# Designing a nanobody against the Roseibium topology modulation protein

The target is the topology modulation protein from Roseibium, possibly just one domain of it.

Target sequence: MLAGTPKLKIAVIGSPGSGKTYLAHLLADALCLPLYSLDSLYFDKNWEEPTWQDWSARHDKLLTRPCWIIEGNNLPTLKNRVAASDIVVLFDLPPWLCCLRILRRWIRYRHDPRPGMPEGCTERLDLPFLMRAWKYRTLYLPFCTETCRQHLPDERIVVIRKKSELPHALKTISSLSGVECSASPQFQSGI

Starting nanobody, numbered sequentially along the chain: QVQLQESGGGSVQAGGSLRLSCVASGSTSNIFLMDWYRQAPGKQRELVAGIADDGDTLYGDFVKGRFTISRDNAKNTVYLQMDSLKPEDTAVYYCAAISSRPGEGEDGYWGHGTQVTVSS

The predicted pose of the binder on its target:
Amino acid sequence: MLAGTPKLKIAVIGSPGSGKTYLAHLLADALCLPLYSLDSLYFDKNWEEPTWQDWSARHDKLLTRPCWIIEGNNLPTLKNRVAASDIVVLFDLPPWLCCLRILRRWIRYRHDPRPGMPEGCTERLDLPFLMRAWKYRTLYLPFCTETCRQHLPDERIVVIRKKSELPHALKTISSLSGVECSASPQFQSGI
Amino acid sequence: QVQLQESGGGSVQAGGSLRLSCVASGSTSNIFLMDWYRQAPGKQRELVAGIADDGDTLYGDFVKGRFTISRDNAKNTVYLQMDSLKPEDTAVYYCAAISSRPGEGEDGYWGHGTQVTVSS
């Protein structure tokens, strides 16, 4: 490990449509940490469906890096990811708001592909995706919450229930990550 | 599409035992997690126990060693052994299953529920 590289590992989890990706980017910029998206790791090259063993091995190898922010759900890998985390950020937003954001995105792009989408891929309303967002608070969140509590003390679990809490959450995470640190030594080093 | 059918509920005196079963049918490949939840009247549904496909288990705090979850993957069946039952364990118990495939995310399913009643 090189001097000046922080040893901080943050997992960001939550419903589709919750805003977890946006916060993950804010954290990566503020803390100078590498950001990994589980969706990007899935849909790497070839689009072949990896076996569970292949995916689990790739995921667990990522956890061995000295620092990271990993955003995404992927419940089968959650236990290992939480156990390796110093801080977990958990989005508990109302299902109706998450679904509304998904629907607004679909309406915006239903006639034109989103930027970066492959040719011929048009937006379609994906009912299973909406059902995952609708069910998240009742079906997925209890498992996520219990997994976090079994591996981390409560002060290391940052729960976000409203978007207005994001600025305070960023401040809390920054404080937890460097109680003794000067303002951005890593940031100063990166210039 | 996964269908879940619970059985084994009923009435029992405090201190007694019950064994719940839940059988999954339909598209059962890639079921990662099978859980038991419960919901008493006027209360929120809460996780009782969960068991992953590798046998790892998770229990709600109120269980305190009284319940044991187990799984028979060949039969797509999960069991909840409930011992030392108390009147506060009275609830409808729901089986849940979560399927996951790399690249497709998670899908969740609920059973219809089975009533457990514990008399003082």

All structures and binding outcomes here come from computed models of the complex, not from measurements.

## Step 1: I98M

Relative to the starting design, I98M is predicted to bind far worse. The binder's I98, in CDR3, rests against the target's L75, L139 and Y140. With methionine, the complex can't be modelled reliably. Both residues are hydrophobic, so the likely issue is shape: compact, branched isoleucine may fit this patch better than a long, flexible chain. We keep the starting design.

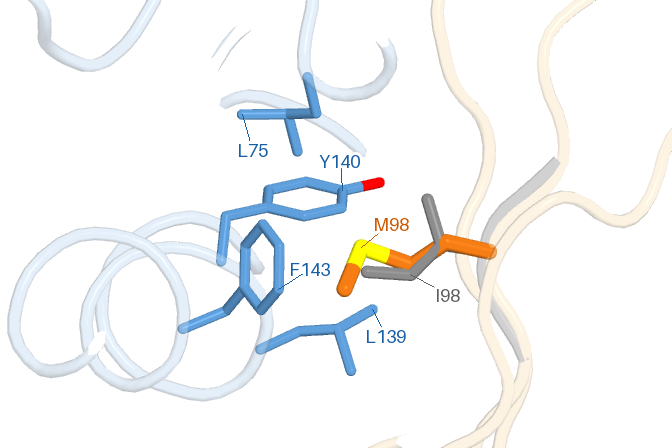
I98M beside the target's L75, L139, Y140 and F143, with the old side chain in gray, the new one in orange and target residues in blue. Only one of the repeated predictions is pictured each time, with dashes for its possible hydrogen bonds; the text goes by what most predictions agree on, which may be fewer bonds.

## Step 2: L58M and E106D

For this binder, L58M with E106D is predicted to help binding greatly. In CDR2, M58 lies against the target's F143 and E146, as leucine did.

In CDR3, the shorter D106 keeps glutamate's hydrogen bonds to the target's L75 backbone and Y140. It gives up N74, while its own backbone gains a bond to the target's R132. The binder's P102 also reaches the target's T51. A shorter acid may seat the loop more snugly, though the two changes can't be separated here. Both carry forward.

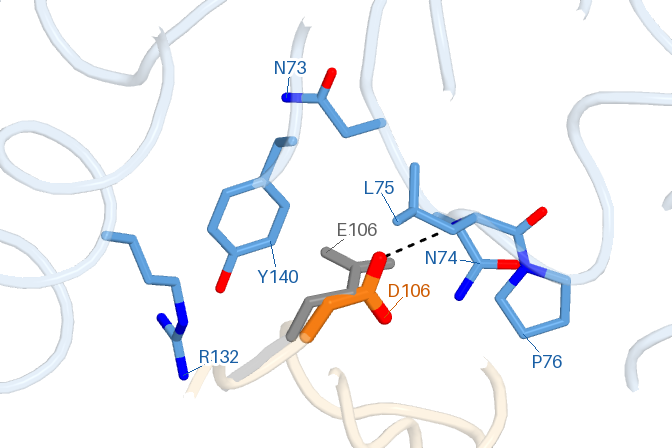
E106D with the target's N73, N74, L75, P76, R132 and Y140.

## Step 3: F32S and T57V

The binder is altered by F32S and T57V, and its predicted grip loosens sharply. No trustworthy complex emerges. F32, in CDR1, covers the target's L75, P76 and F143, while T57, in CDR2, only grazes the target's Q150. Replacing a large ring with a small polar group on that greasy surface is the likelier cause, but neither change is tested alone. Both are dropped.

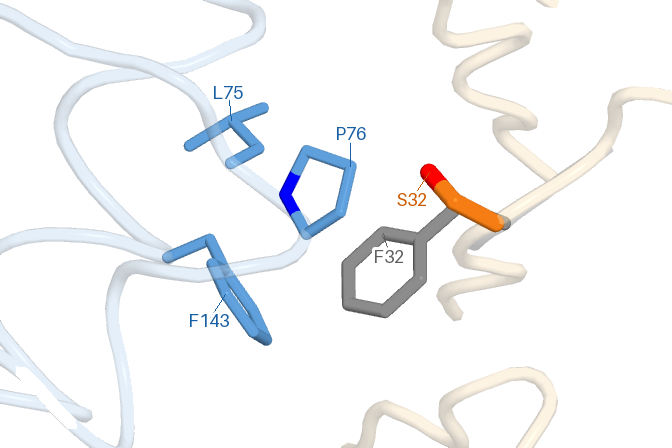
F32S with the target's L75, P76 and F143.

## Step 4: N30F, E104G and G105P

Relative to the best design so far, the variant with N30F, E104G and G105P is predicted to bind better. In CDR1, N30 had no lasting contact, and F30 brushes the target's W52. In CDR3, E104 only skimmed the target's Y42 and N74, whereas G104 hydrogen-bonds to N74 through its backbone. P105 turns a glancing contact with the target's R132 into real packing.

The binder's R101 and D106 also form hydrogen bonds with the target's N74, although D106 loses its bond to R132. A flexible glycine beside a rigid proline may favor a turn that fits here. All three changes carry forward, with the credit shared.

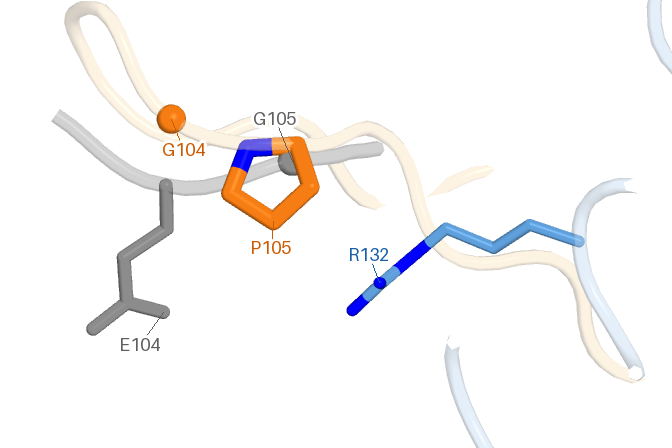
E104G and G105P with the target's R132.

## Step 5: D54L and S100Y

For this binder, D54L with S100Y is expected to hinder binding badly. D54, in CDR2, forms a salt bridge with the target's K79, which leucine cannot do. S100, in CDR3, sits against the target's P76, where a tyrosine may be too large. The variant's placement is too uncertain to tell which matters more, and neither is kept.

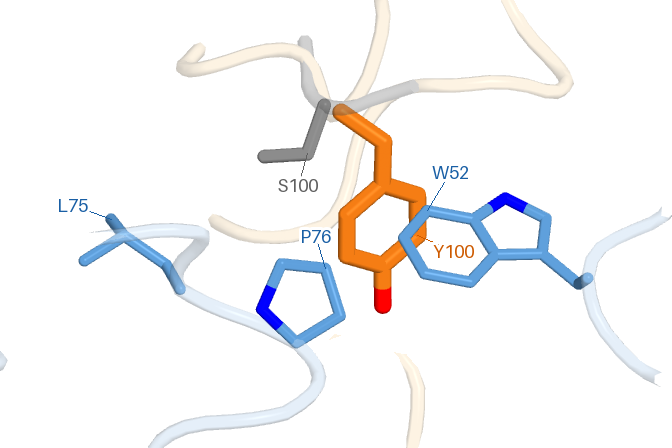
S100Y, laid onto the earlier design's pose, with the target's W52, L75 and P76.

## Step 6: A96V and D106F

With A96V and D106F, the binder's modelled grip becomes much weaker, and it has no dependable position on the target. A96, at the base of CDR3, makes only light contact with the target's L139. D106 hydrogen-bonds to the backbone of the target's N74 and L75 and lies against Y140. A phenyl ring can't accept those bonds, which makes D106F the stronger suspect. We discard the pair.

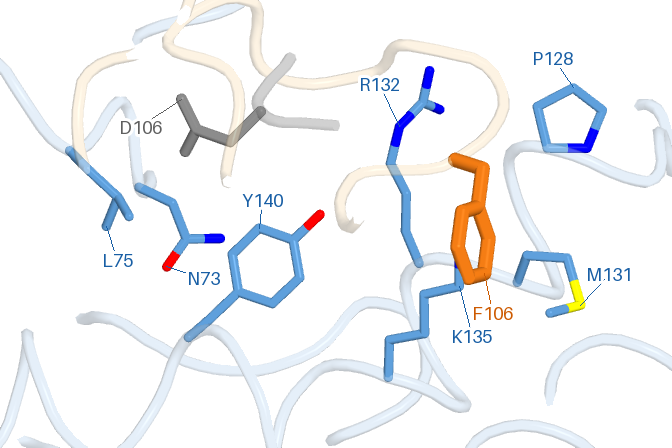
D106F, laid onto the earlier design's pose, near the target's N73, L75, R132, K135 and Y140.

## Step 7: A52T, M58L and P105G

Compared with the best design so far, the variant with A52T, M58L and P105G is expected to bind about the same. T52, in CDR2, reaches the target's F143, where alanine had no stable contact. L58 meets the target's F143 and E146 just as methionine did, while G105 retains only a light touch on its R132.

Elsewhere, the binder's F30 gains the target's P76, but framework Y37 stops packing against the target's T138 and G104 loses its bond to N74. Gains and losses may cancel. None of these changes is kept.

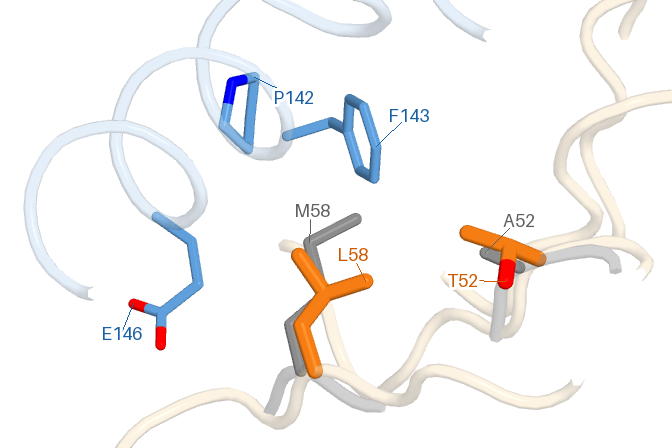
M58L and A52T with the target's P142, F143 and E146.

## Step 8: I98P, R101A and G103F

Making I98P, R101A and G103F, all in CDR3, is predicted to hinder binding severely. I98 was resting on the target's L75 and Y140, the R101 backbone was bonded to N74, and G103 lay lightly against Y42, W55 and N74. The variant yields no credible complex. Proline restricts the backbone and phenylalanine adds bulk where there was no side chain, so either could distort the loop. All three are dropped.

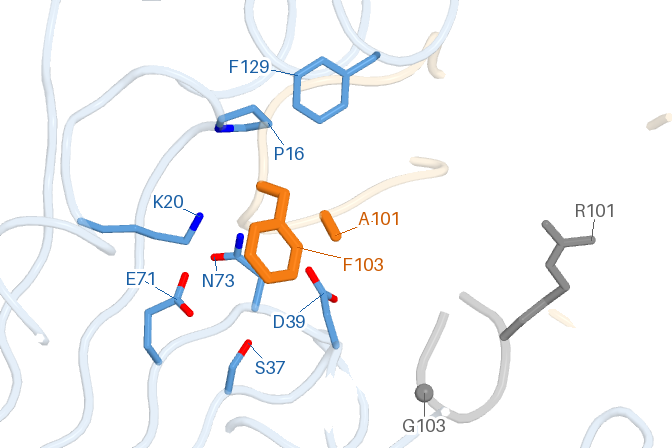
G103F and R101A, laid onto the earlier design's pose, near the target's P16, K20, D39, N73 and F129.

## Step 9: M58L, G104Y and D106E

The binder takes on M58L, G104Y and D106E, and its predicted hold slackens greatly. L58 now only grazes the target's F143. Y104 meets the target's F43 but lacks glycine's backbone bond to N74. E106 leaves the target's N74, L75 and Y140 for N73 and Y136.

The binder's S100 and P102 pick up contacts, but R101 loses its bond to the target's N74 and Y37 comes away from T138. Since M58L was tolerated in step 7, the CDR3 changes look more responsible, perhaps by shifting the whole loop. We keep none of them.

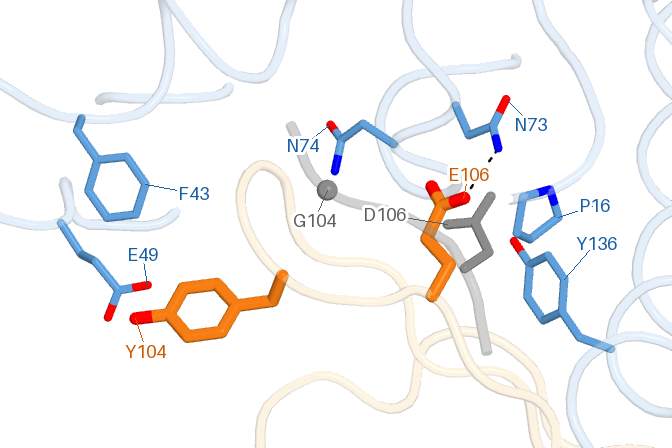
D106E and G104Y, with the old binder laid onto the new pose, near the target's F43, E49, N73, N74 and Y136.

## Step 10: M58R and S100R

Relative to the best design so far, M58R with S100R is predicted to bind far worse. R58 still lies against the target's F143 and E146, with no salt bridge to the latter, and R100 still meets its P76.

The losses appear elsewhere: the binder's Y37 trades packing against the target's T138 and L139 for P142, and G104 loses its bond to N74. Long, charged side chains on largely nonpolar surfaces may nudge the binder out of place. Neither change stays.

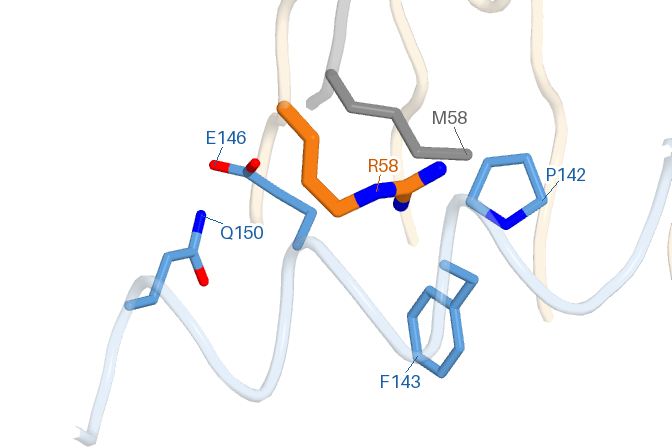
M58R with the target's P142, F143, E146 and Q150.

## Step 11: D107Y

For this binder, D107Y is predicted to be roughly binding-neutral. D107, in CDR3, forms a salt bridge with the target's R132, whereas tyrosine merely brushes its P128 and Y140. The binder's D106 also loses its bond to the target's N74. The salt bridge seems to be worth little, perhaps because water competes for both charges. We stay with aspartate.

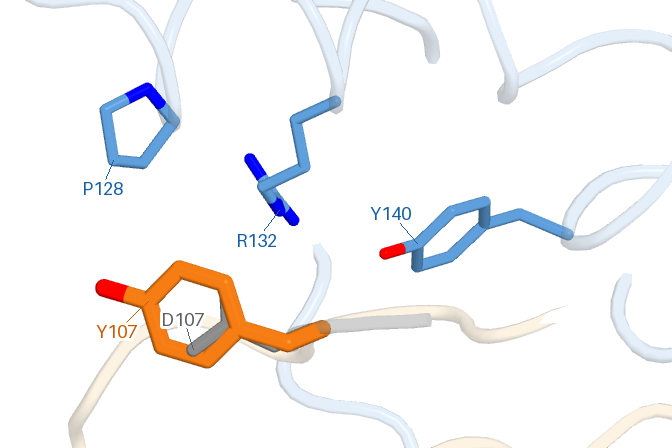
D107Y with the target's P128, R132 and Y140.

## Step 12: G103H, D106F and D107F

After G103H, D106F and D107F, the binder's computed grip is far looser, with no reliable bound arrangement. Three rings replace a glycine lying close to the target's Y42, W55 and N74, the aspartate bonded to its N74 and L75 backbone, and the aspartate paired with its R132. An aromatic at 107 was tolerated in step 11, which points toward 103 or 106. The set is discarded.

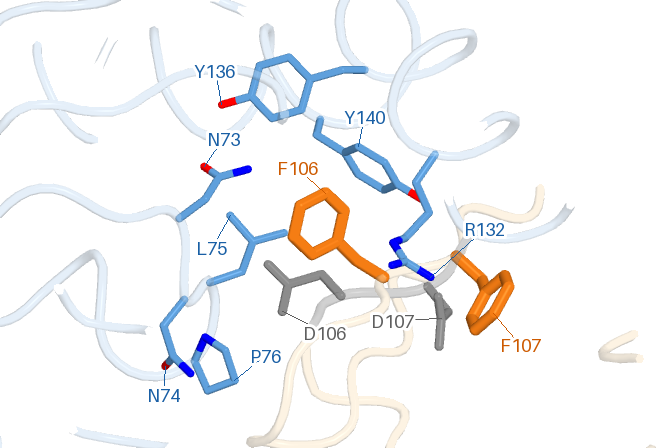
D106F and D107F with the target's N73, N74, L75, R132, Y136 and Y140.

## Step 13: P102A

Against the best design so far, P102A is expected to bind worse. The binder's P102, in CDR3, nestles among the target's P50, T51, W52 and W55. Alanine makes only faint contact in that area.

The binder's R101 and D106 also lose their bonds to the target's N74, and P105 leaves R132, although D106 regains a backbone bond to that arginine. Proline rings sit well against tryptophans, and this one probably braces the loop too. It stays.

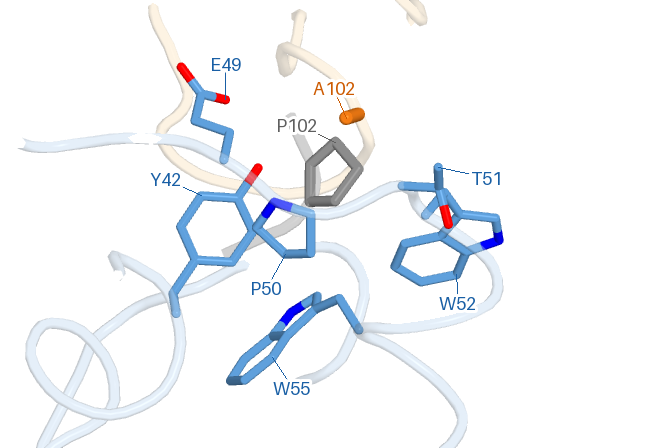
P102A with the target's Y42, E49, P50, T51, W52 and W55.

## Step 14: L33F and S100G

For this binder, L33F with S100G is expected to hinder binding heavily. L33, in CDR1, leans on the target's F143, and S100 on its P76. Phenylalanine could crowd the first site, while glycine removes the side chain at the second and may make CDR3 floppier. With no convincing model of the complex, both explanations remain guesses. We drop both changes.

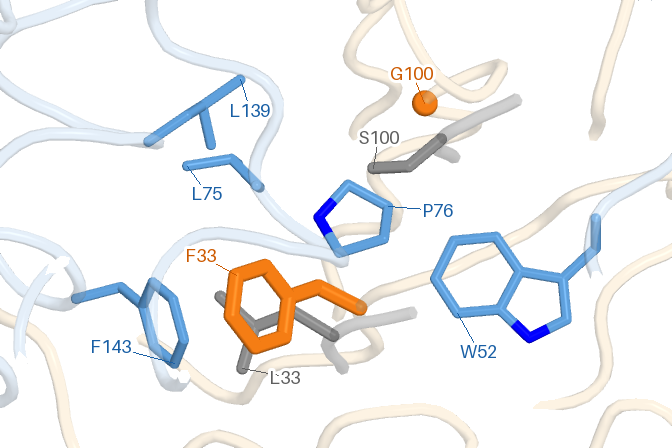
L33F and S100G with the target's W52, L75, P76, L139 and F143.

## Step 15: S29G

The binder is altered by S29G, and its predicted grip tightens. Neither serine nor glycine at this CDR1 position makes lasting contact with the target, so the effect looks indirect. The neighboring F30 now settles against the target's P76, and the binder's R101 and P102 reach the target's E49. Extra backbone freedom may let the loops seat better, though the contacts don't establish that. S29G carries forward.

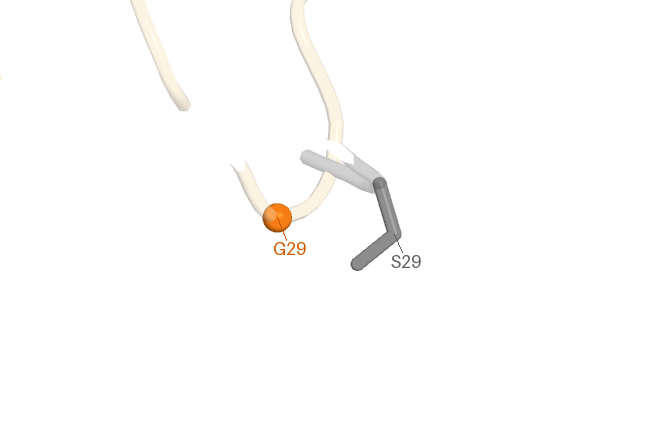
S29G, with no target residue close enough to be drawn.

## Step 16: G103F

Relative to the best design so far, G103F is predicted to bind worse. The binder's G103 only skims the target's L38, F43, W55 and N74. Phenylalanine makes fuller contact with Y42, E49 and P50, and the binder's P102 gains a backbone bond to the target's W55.

However, the binder's G104 and D106 both lose their hydrogen bonds to the target's N74. Fitting the ring seems to pull the loop off contacts that matter more, so we keep glycine.

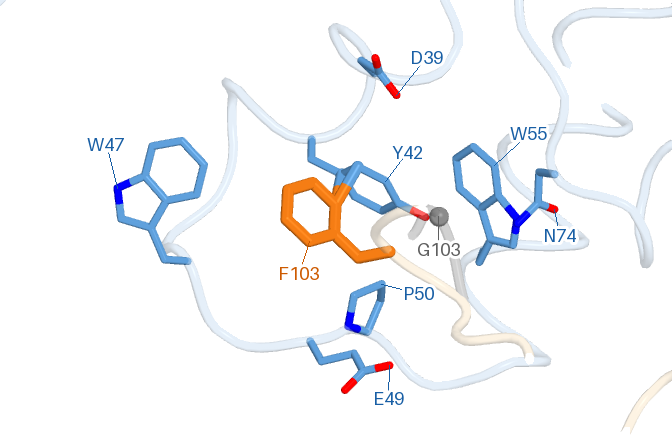
G103F near the target's Y42, W47, E49, P50, W55 and N74.

## Step 17: F32I and D107G

The pair F32I and D107G is predicted to hinder binding drastically, and the binder can't be placed with any certainty. F32 loses the flat ring that spanned the target's L75, P76 and F143, and D107 loses the charge that paired with its R132.

That salt bridge was dispensable in step 11, and step 3 also fared badly without F32. The ring is therefore the likelier loss, though glycine at 107 could unsettle the loop. Neither change is kept.

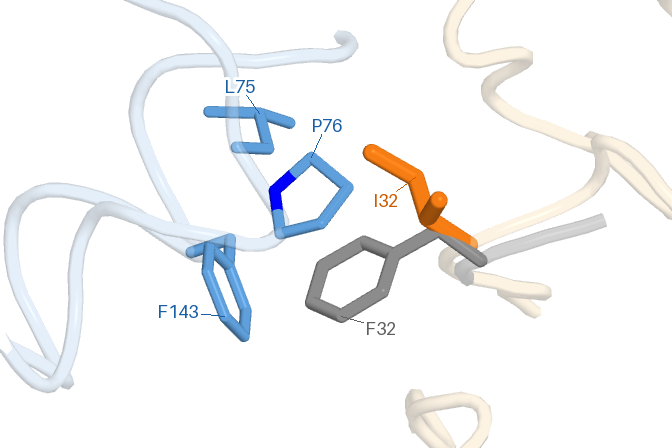
F32I, laid onto the earlier design's pose, with the target's L75, P76 and F143.

## Step 18: D107N

With D107N, the binder's modelled grip stays about as it was. Asparagine replaces the salt bridge to the target's R132 with a hydrogen bond, and the binder's R101 slips off the target's E49. As with tyrosine, the charge at 107 appears optional. We keep D107.

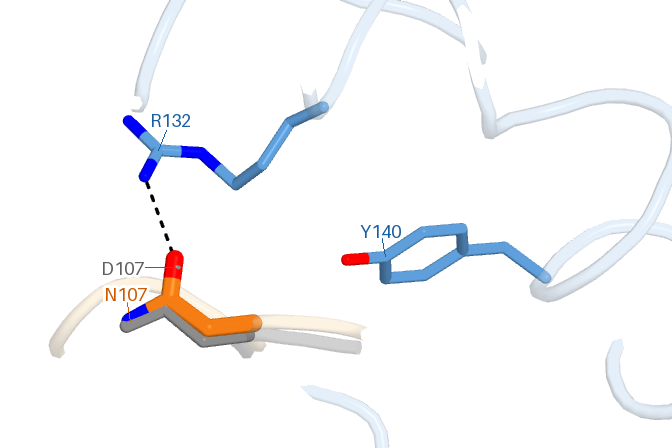
D107N with the target's R132 and Y140.

## The resulting design

The best design overall is the one from step 15, carrying S29G, N30F, L58M, E104G, G105P and E106D. It is predicted to bind far better than the starting nanobody, and its interface is modelled with confidence.

Final sequence: QVQLQESGGGSVQAGGSLRLSCVASGSTGFIFLMDWYRQAPGKQRELVAGIADDGDTMYGDFVKGRFTISRDNAKNTVYLQMDSLKPEDTAVYYCAAISSRPGGPDDGYWGHGTQVTVSS

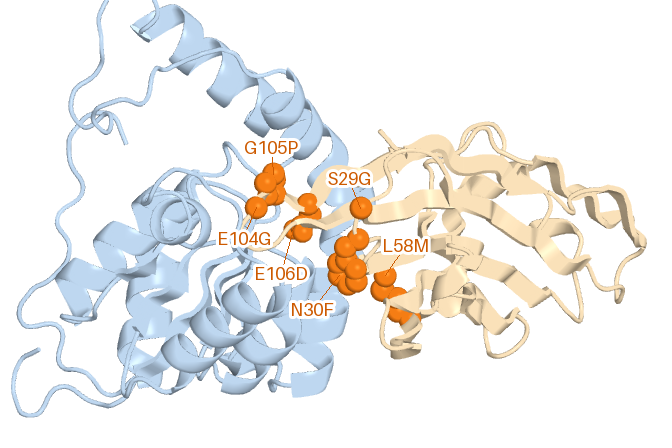
The whole final complex, with the target in pale blue, the binder in pale orange and side chains that differ from the start as orange spheres.

## What this target wants from a binder

The predictions favor well-fitted hydrophobic side chains over the target's helical residues L75, P76, L139, Y140 and F143. On the binder, that means branched I98 and probably aromatic F32, supported by F30, L33, M58 and framework Y37 and W110. Even methionine is a poor substitute at 98.

They also favor a CDR3 that stays close to the target's N74 and L75. The binder's P102 fits against the target's P50, W52 and W55, glycines at 103 and 104 leave room for the turn, and the short acid D106 bonds to the target's backbone. Position 104 and the choice of aspartate at 106 were only tested alongside other changes, so they are less certain.

The binder's D54 and D56 pair with the target's K79, though their worth was never isolated. Position 107 tolerates tyrosine or asparagine, and glycine at 29 is favored without touching the target.

On these predictions, avoid removing the rings at 32 and 102, and be wary of bulky side chains at 100, 103, 104 and 106. New packing is unlikely to pay if it moves CDR3 off the target's N74 and L75.